The target is the VirK protein from Legionellaceae.

Target sequence: MRIWLLMAVGGVLLLSLNQTHALNNSNILVNFSQLVQAIENGDNVRAIIHFDNCLVKESASQTQKERRLEGATTRFNFTHFFHAQEKINDQLIDTVTTSMKIFIERPSGELLTFSGRLSVFEDNTATLHLDFFNPILHKHQLVLDWLCTISNGEDDNGLVLFNFF

Starting minibinder sequence: SVSHEFLLDLQIKLAIQSLSAVAAYARRKGLDPYDVLEAMKEALDDPEFRRELVAFNNRYGNQGDPEWTDDEAVREFRNYREDLRIFLASQ

Predicted complex (target, then binder):
């Protein structure tokens, strides 16, 4: 197995594989307040994001619903997070933000920087920003923004929060 | 039989998911992944697809960068195809 395959699998592993460790519904955090309590307790919290249950966020002239990512998921953890009030539309909104950044060498030999930023808000909504940057072309190869909602475990909302303690 | 829209959506999946997940997705849609590789290759010879691909990349990638050229968009799509090809050959 080539090193770039392991690194690419590692990046996708962070996005895909934690689904297999899903616990019963008693370990699901169903709202923002529970998320804050868990991460400030030092609990091991992970997010699973089901893209086909989120909206692709874009300019006011077009919504990206017709490019749904059937069955696609990604995963975040909250090992490094910021909890702060953010000023949004002249309101202070309680927010938890976590991010990740990795370098990927693809099978073709292409080198990419992958970064993700997940912000979760007190109204139980969340934004996810994904950015694939190509340092050879000096271009953002793919930039996607999603708007998701925390799932209560019995709905089809796209952001599922698990407490692994 | 493979639409341009499917191939553009596949580019997103190739960027964000594992190659095994993309191959599985193609199979769930009733497609042999090797036929998808051929469709990707054939699509790059279609001027309409190339225009769609440039528009796609400018829509989803252009965050203050210079606009994508035809050659850049074709190169990136070909790299995604090569990623999938290498994966399938390693099975």

Every structure and outcome here reflects a computed view of the interface, not a laboratory measurement.

## Round 1: Ile16Leu

Ile16Leu is predicted to make the binder hold the target about as well as before. In helix 1, Ile16 rests against target Phe51 and Phe132; leucine keeps Phe132 and trades Phe51 for Leu69, suggesting that this hydrophobic patch accepts either shape. The starting design remains the parent sequence, the best so far, on which each change is made.

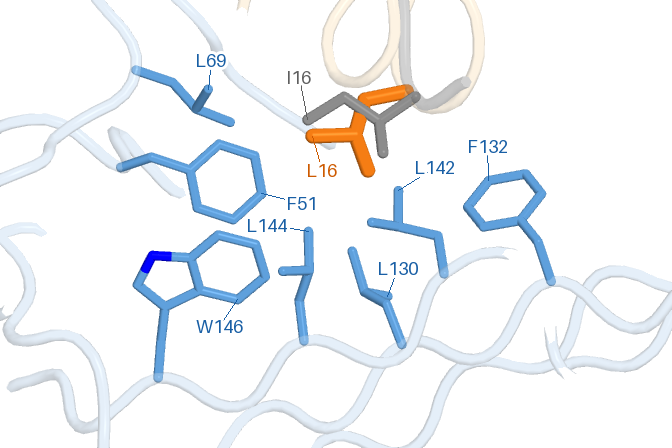
Ile16Leu, with the old side chain in gray, the new one in orange and target residues, including Phe51, Leu69 and Phe132, in blue. In every panel, a dashed line is a polar contact in that particular model; the discussion ignores those that don't recur across predictions.

## Round 2: Pro66Trp

Pro66Trp, placed in the parent sequence, shifts predicted binding very unfavorably. The backbone of Pro66, a loop residue, hydrogen-bonds to target Lys139, whereas the variant cannot be placed reliably on the target. Proline's rigid ring may hold the loop in shape, or tryptophan may be too bulky. Proline stays.

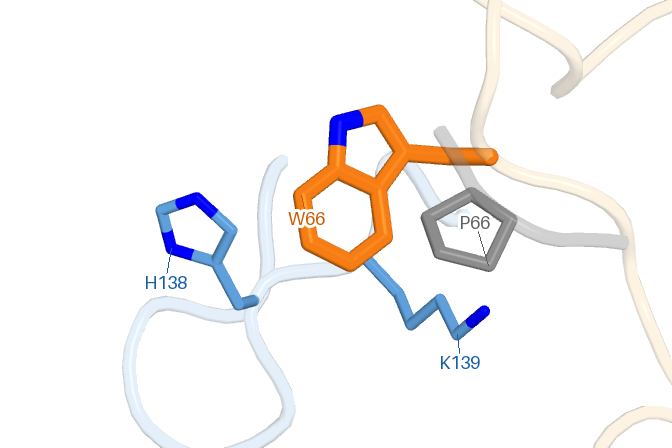
Pro66Trp beside target His138 and Lys139.

## Round 3: Lys13Tyr

The modelled effect of Lys13Tyr is to improve binding. In helix 1, Lys13 hydrogen-bonds to the backbone of target Glu70, while tyrosine only grazes target Arg68 and Glu70, which hardly explains the gain. Nearby repacking may contribute: binder Ala15 meets target Leu142, and binder Gln17 moves from target Ala72 to Ile104 and Arg106, although binder Lys29 loses its salt bridge to Glu70. The change is carried forward.

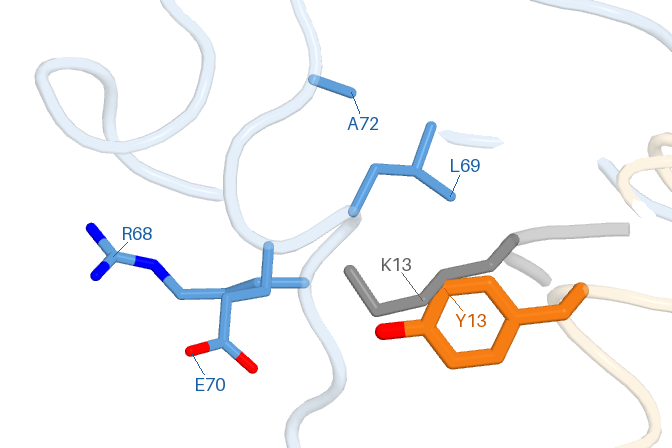
Lys13Tyr with target Arg68, Leu69, Glu70 and Ala72.

## Round 4: Asp83Tyr

Asp83Tyr is predicted to be strongly affinity-reducing. From helix 5, Asp83 forms a salt bridge with target Arg106 and lies against Pro107; with tyrosine, no dependable binding arrangement emerges. A large neutral ring probably cannot replace a compact carboxylate beside this arginine. Aspartate is retained.

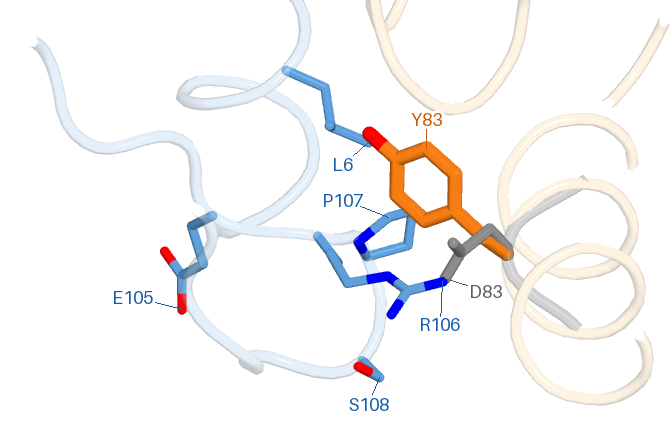
Asp83Tyr laid onto the parent's pose, with target Arg106, Pro107 and Ser108.

## Round 5: Leu14Phe

The prediction for Leu14Phe is essentially unaltered binding. Neither residue makes a lasting target contact from this helix 1 position, which may explain the tolerance. Neighboring contacts rearrange, with binder Gln17 returning to target Ala72, but the parent sequence stands.

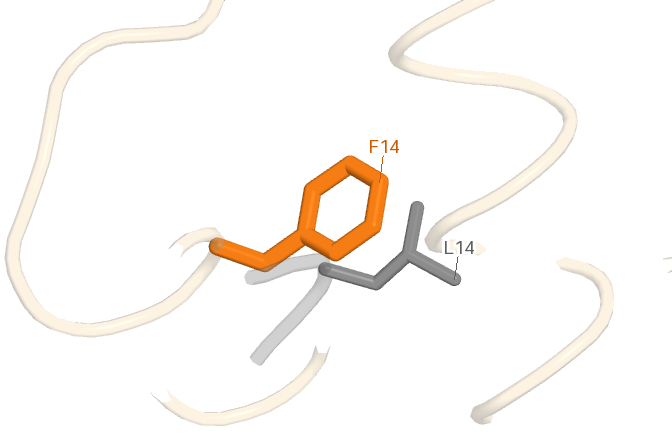
Leu14Phe, with no target residue near enough to draw.

## Round 6: Glu76Val

Given Glu76Val, computed binding rises sharply. In helix 5, Glu76 forms a salt bridge with target Arg106 and a hydrogen bond with Gln141, but also sits near the target's negatively charged Glu110. Valine keeps only the packing against Gln141. Relief from charge repulsion, and from the cost of partly burying a carboxylate, plausibly outweighs the lost polar bonds. Binder Ala15 and Ile16 also gain contacts with target Phe132 and Phe51, respectively. Val76 joins Tyr13 in the parent sequence.

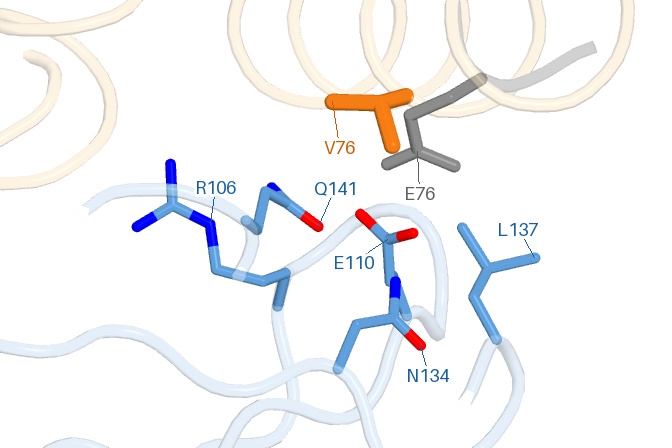
Glu76Val among target Arg106, Glu110, Asn134, Leu137 and Gln141.

## Round 7: Trp68Gln

Trp68Gln is expected to make the design bind worse. This loop tryptophan spreads across target Leu137, Lys139 and Gln141, while glutamine finds no consistent partner. The broad indole ring appears to cover a surface that a smaller polar side chain cannot. The change is set aside.

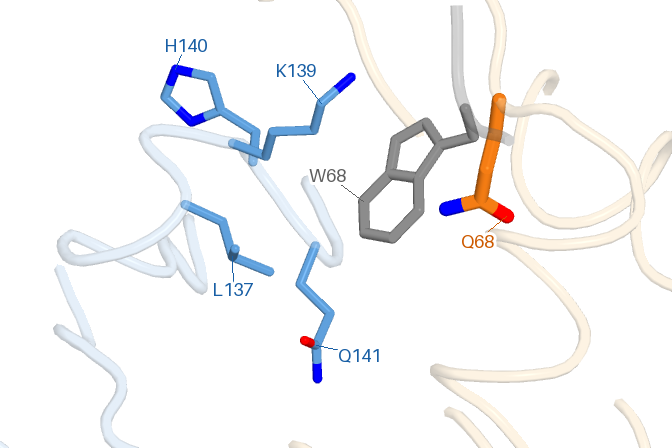
Trp68Gln with target Leu137, Lys139, His140 and Gln141.

## Round 8: Ala15Leu + Gln17Leu

Introducing Ala15Leu + Gln17Leu leaves predicted binding about where it was. In helix 1, Leu15 keeps alanine's contact with target Phe132 and adds Leu142. In the adjoining loop, Leu17 still meets target Ala72 but cannot make glutamine's hydrogen bond to the Thr73 backbone. A gain and a loss may cancel, or both may be unimportant. The pair is not adopted.

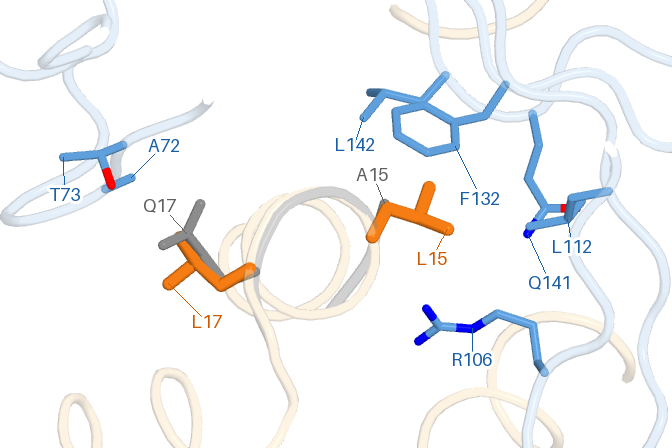
Ala15Leu + Gln17Leu with target Ala72, Thr73, Phe132 and Leu142.

## Round 9: Leu14Glu

Relative to the parent sequence, Leu14Glu greatly reduces modelled binding. Leu14 now hydrogen-bonds through its backbone to target Arg106, and glutamate forms a salt bridge there instead. Elsewhere, contacts are lost, including that of binder Ile16 with target Phe132. Since phenylalanine is tolerated here, the position may need a nonpolar residue to keep helix 1 seated. Leucine stays.

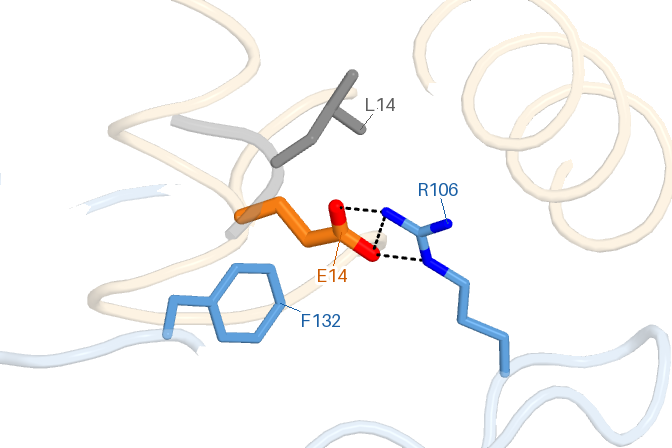
Leu14Glu beside target Arg106 and Phe132.

## Round 10: Val76Met

Val76Met is computed to be affinity-reducing. Both side chains lie against target Gln141, so the contacts do not account for the difference. Lack of charge is apparently not the whole story here, and compact valine may fit more readily than long, flexible methionine. Valine is kept.

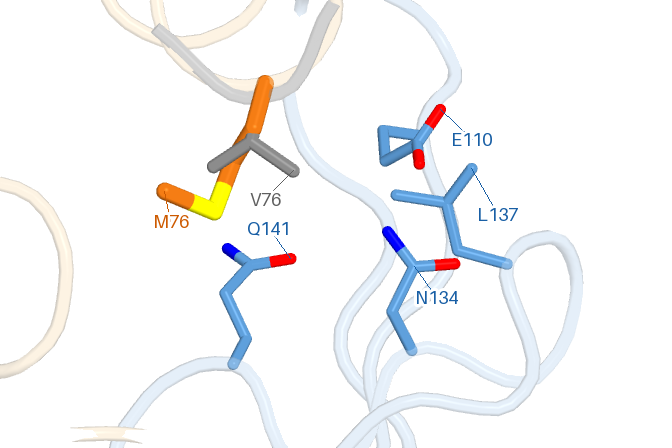
Val76Met with target Glu110, Asn134, Leu137 and Gln141.

## Round 11: Tyr60Thr

For Tyr60Thr, the model indicates largely unaltered binding. In helix 4, Tyr60 hydrogen-bonds to target Arg67 and leans on Leu142 and Leu144. Threonine keeps Leu142 and hydrogen-bonds to target Thr63 instead. Both make a backbone-to-backbone hydrogen bond with Val143 in a target strand, which may matter more than the ring. The parent sequence is unchanged.

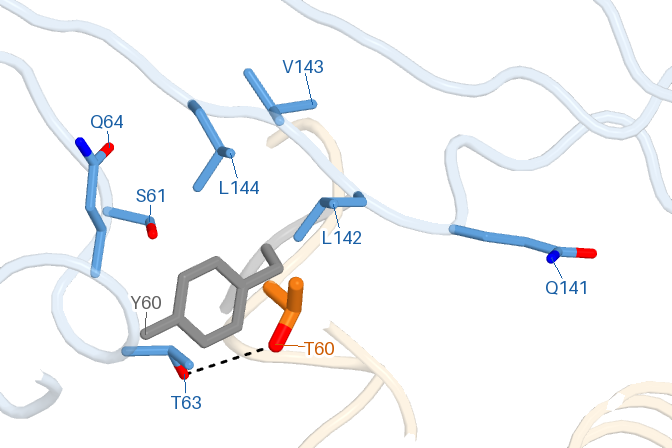
Tyr60Thr near target Thr63, Leu142, Val143 and Leu144.

## Round 12: Gly61Leu

With Gly61Leu, predicted binding drops steeply. This loop glycine only brushes target His140. Leucine reaches target Leu142, but binder Tyr60 loses its contacts with Leu142 and Leu144 and its backbone bond to Val143. The added side chain seems to pry its neighbor off the target strand. Glycine remains.

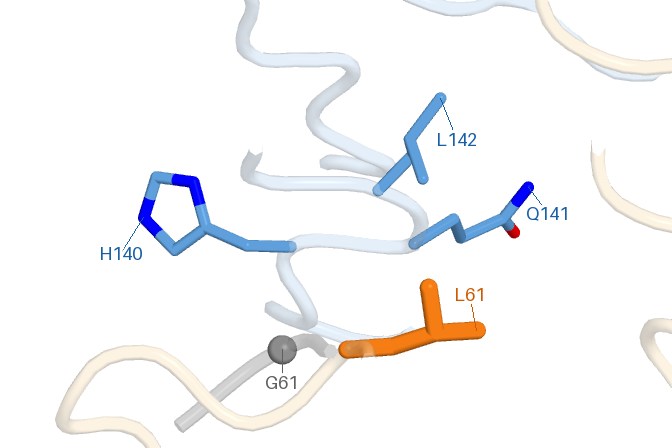
Gly61Leu beside target His140, Gln141 and Leu142.

## Round 13: Asp9Asn + Ala15Leu

Asp9Asn + Ala15Leu, both in helix 1, is predicted to make binding much worse. Asp9 forms a salt bridge with target Arg67, which neutral asparagine scarcely reaches; position 15 contacts target Phe132 either way. The binder shifts, separating its Tyr60 from target Leu142 and Leu144 and its Trp68 from target Leu137. The lost charge pair is the likelier cause, given that Leu15 is tolerated in round 8, but neither change is tested alone. The pair is discarded.

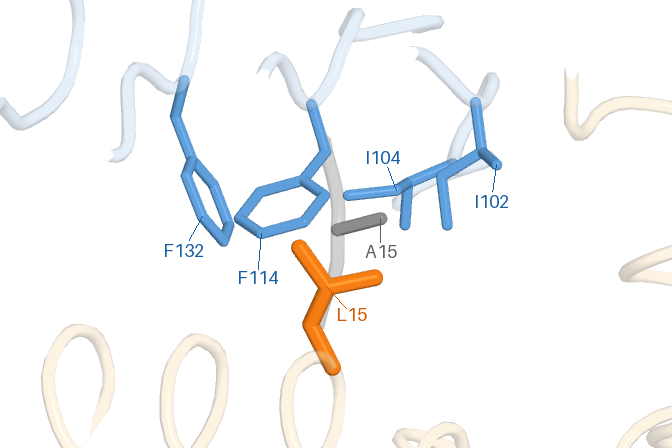
Ala15Leu, with the old binder laid onto the new pose, near target Ile102, Ile104, Phe114 and Phe132.

## Round 14: Ala15Leu + Gln63Glu

Ala15Leu + Gln63Glu, placed in the parent sequence, shifts computed binding favorably. Leu15 again adds target Leu142 to alanine's contact with Phe132. Binder loop residue Gln63 rests on target His140 and Val143, whereas glutamate has no persistent contact, and binder Asn62 now meets His140. Fuller hydrophobic packing, a resettled loop or both could be responsible. The two changes are carried forward together.

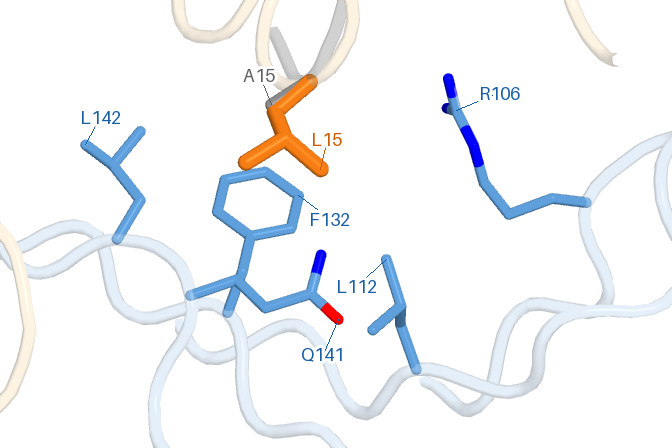
Ala15Leu among target Arg106, Leu112, Phe132, Gln141 and Leu142.

## Round 15: Trp68Glu

The expected effect of Trp68Glu is to reduce binding severely. Tryptophan covers target Leu137, Lys139 and Gln141, while the glutamate variant yields no trustworthy complex. As with glutamine, loss of the aromatic surface is the probable cause, and a possible charge pair with Lys139 does not appear to compensate. Tryptophan stays.

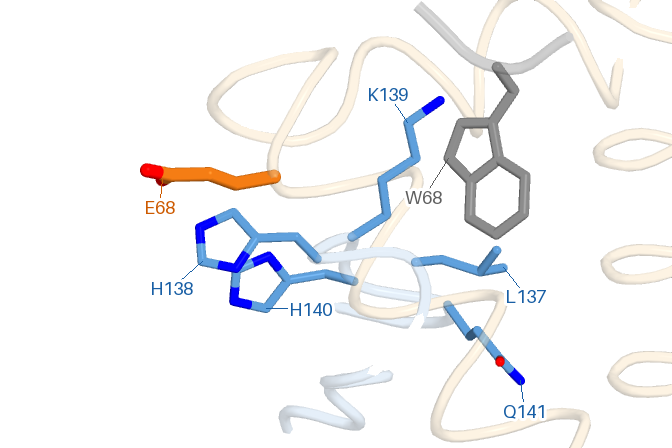
Trp68Glu laid onto the parent's pose, with target Leu137, Lys139 and Gln141.

## The resulting design

The best design overall carries Lys13Tyr + Ala15Leu + Gln63Glu + Glu76Val. It is predicted to bind far better than the starting design, and its interface is modelled with confidence.

Final sequence: SVSHEFLLDLQIYLLIQSLSAVAAYARRKGLDPYDVLEAMKEALDDPEFRRELVAFNNRYGNEGDPEWTDDEAVRVFRNYREDLRIFLASQ

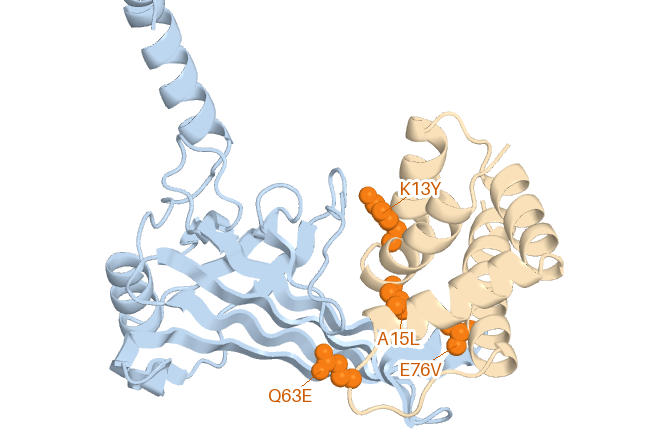
The whole final complex, with the target in pale blue, the binder in pale orange and side chains that differ from the start as orange spheres.

## What the predictions favor

On binder helix 1, the predictions favor nonpolar side chains at positions 12, 15 and 16, facing target Phe51, Leu69, Phe132 and Leu142, although Ile12 is never varied and Leu15 is tested only in pairs. Position 14 fares better nonpolar than acidic. Tyrosine is preferred to lysine at 13, where it ultimately contacts target Leu69 and the Glu70 backbone.

Along target residues 137 to 144, the favored binder offers a backbone hydrogen bond from position 60, whether tyrosine or threonine, followed by a loop with glycine at 61, proline at 66 and tryptophan at 68. Bulk at 61 or 66 and polar replacements at 68 are best avoided.

The value of charge depends on its surroundings. Binder Asp83 is favored opposite target Arg106, as is, less certainly, binder Asp9 opposite target Arg67. At binder position 76, near target Glu110, the predictions favor compact, uncharged valine over both glutamate and the longer methionine.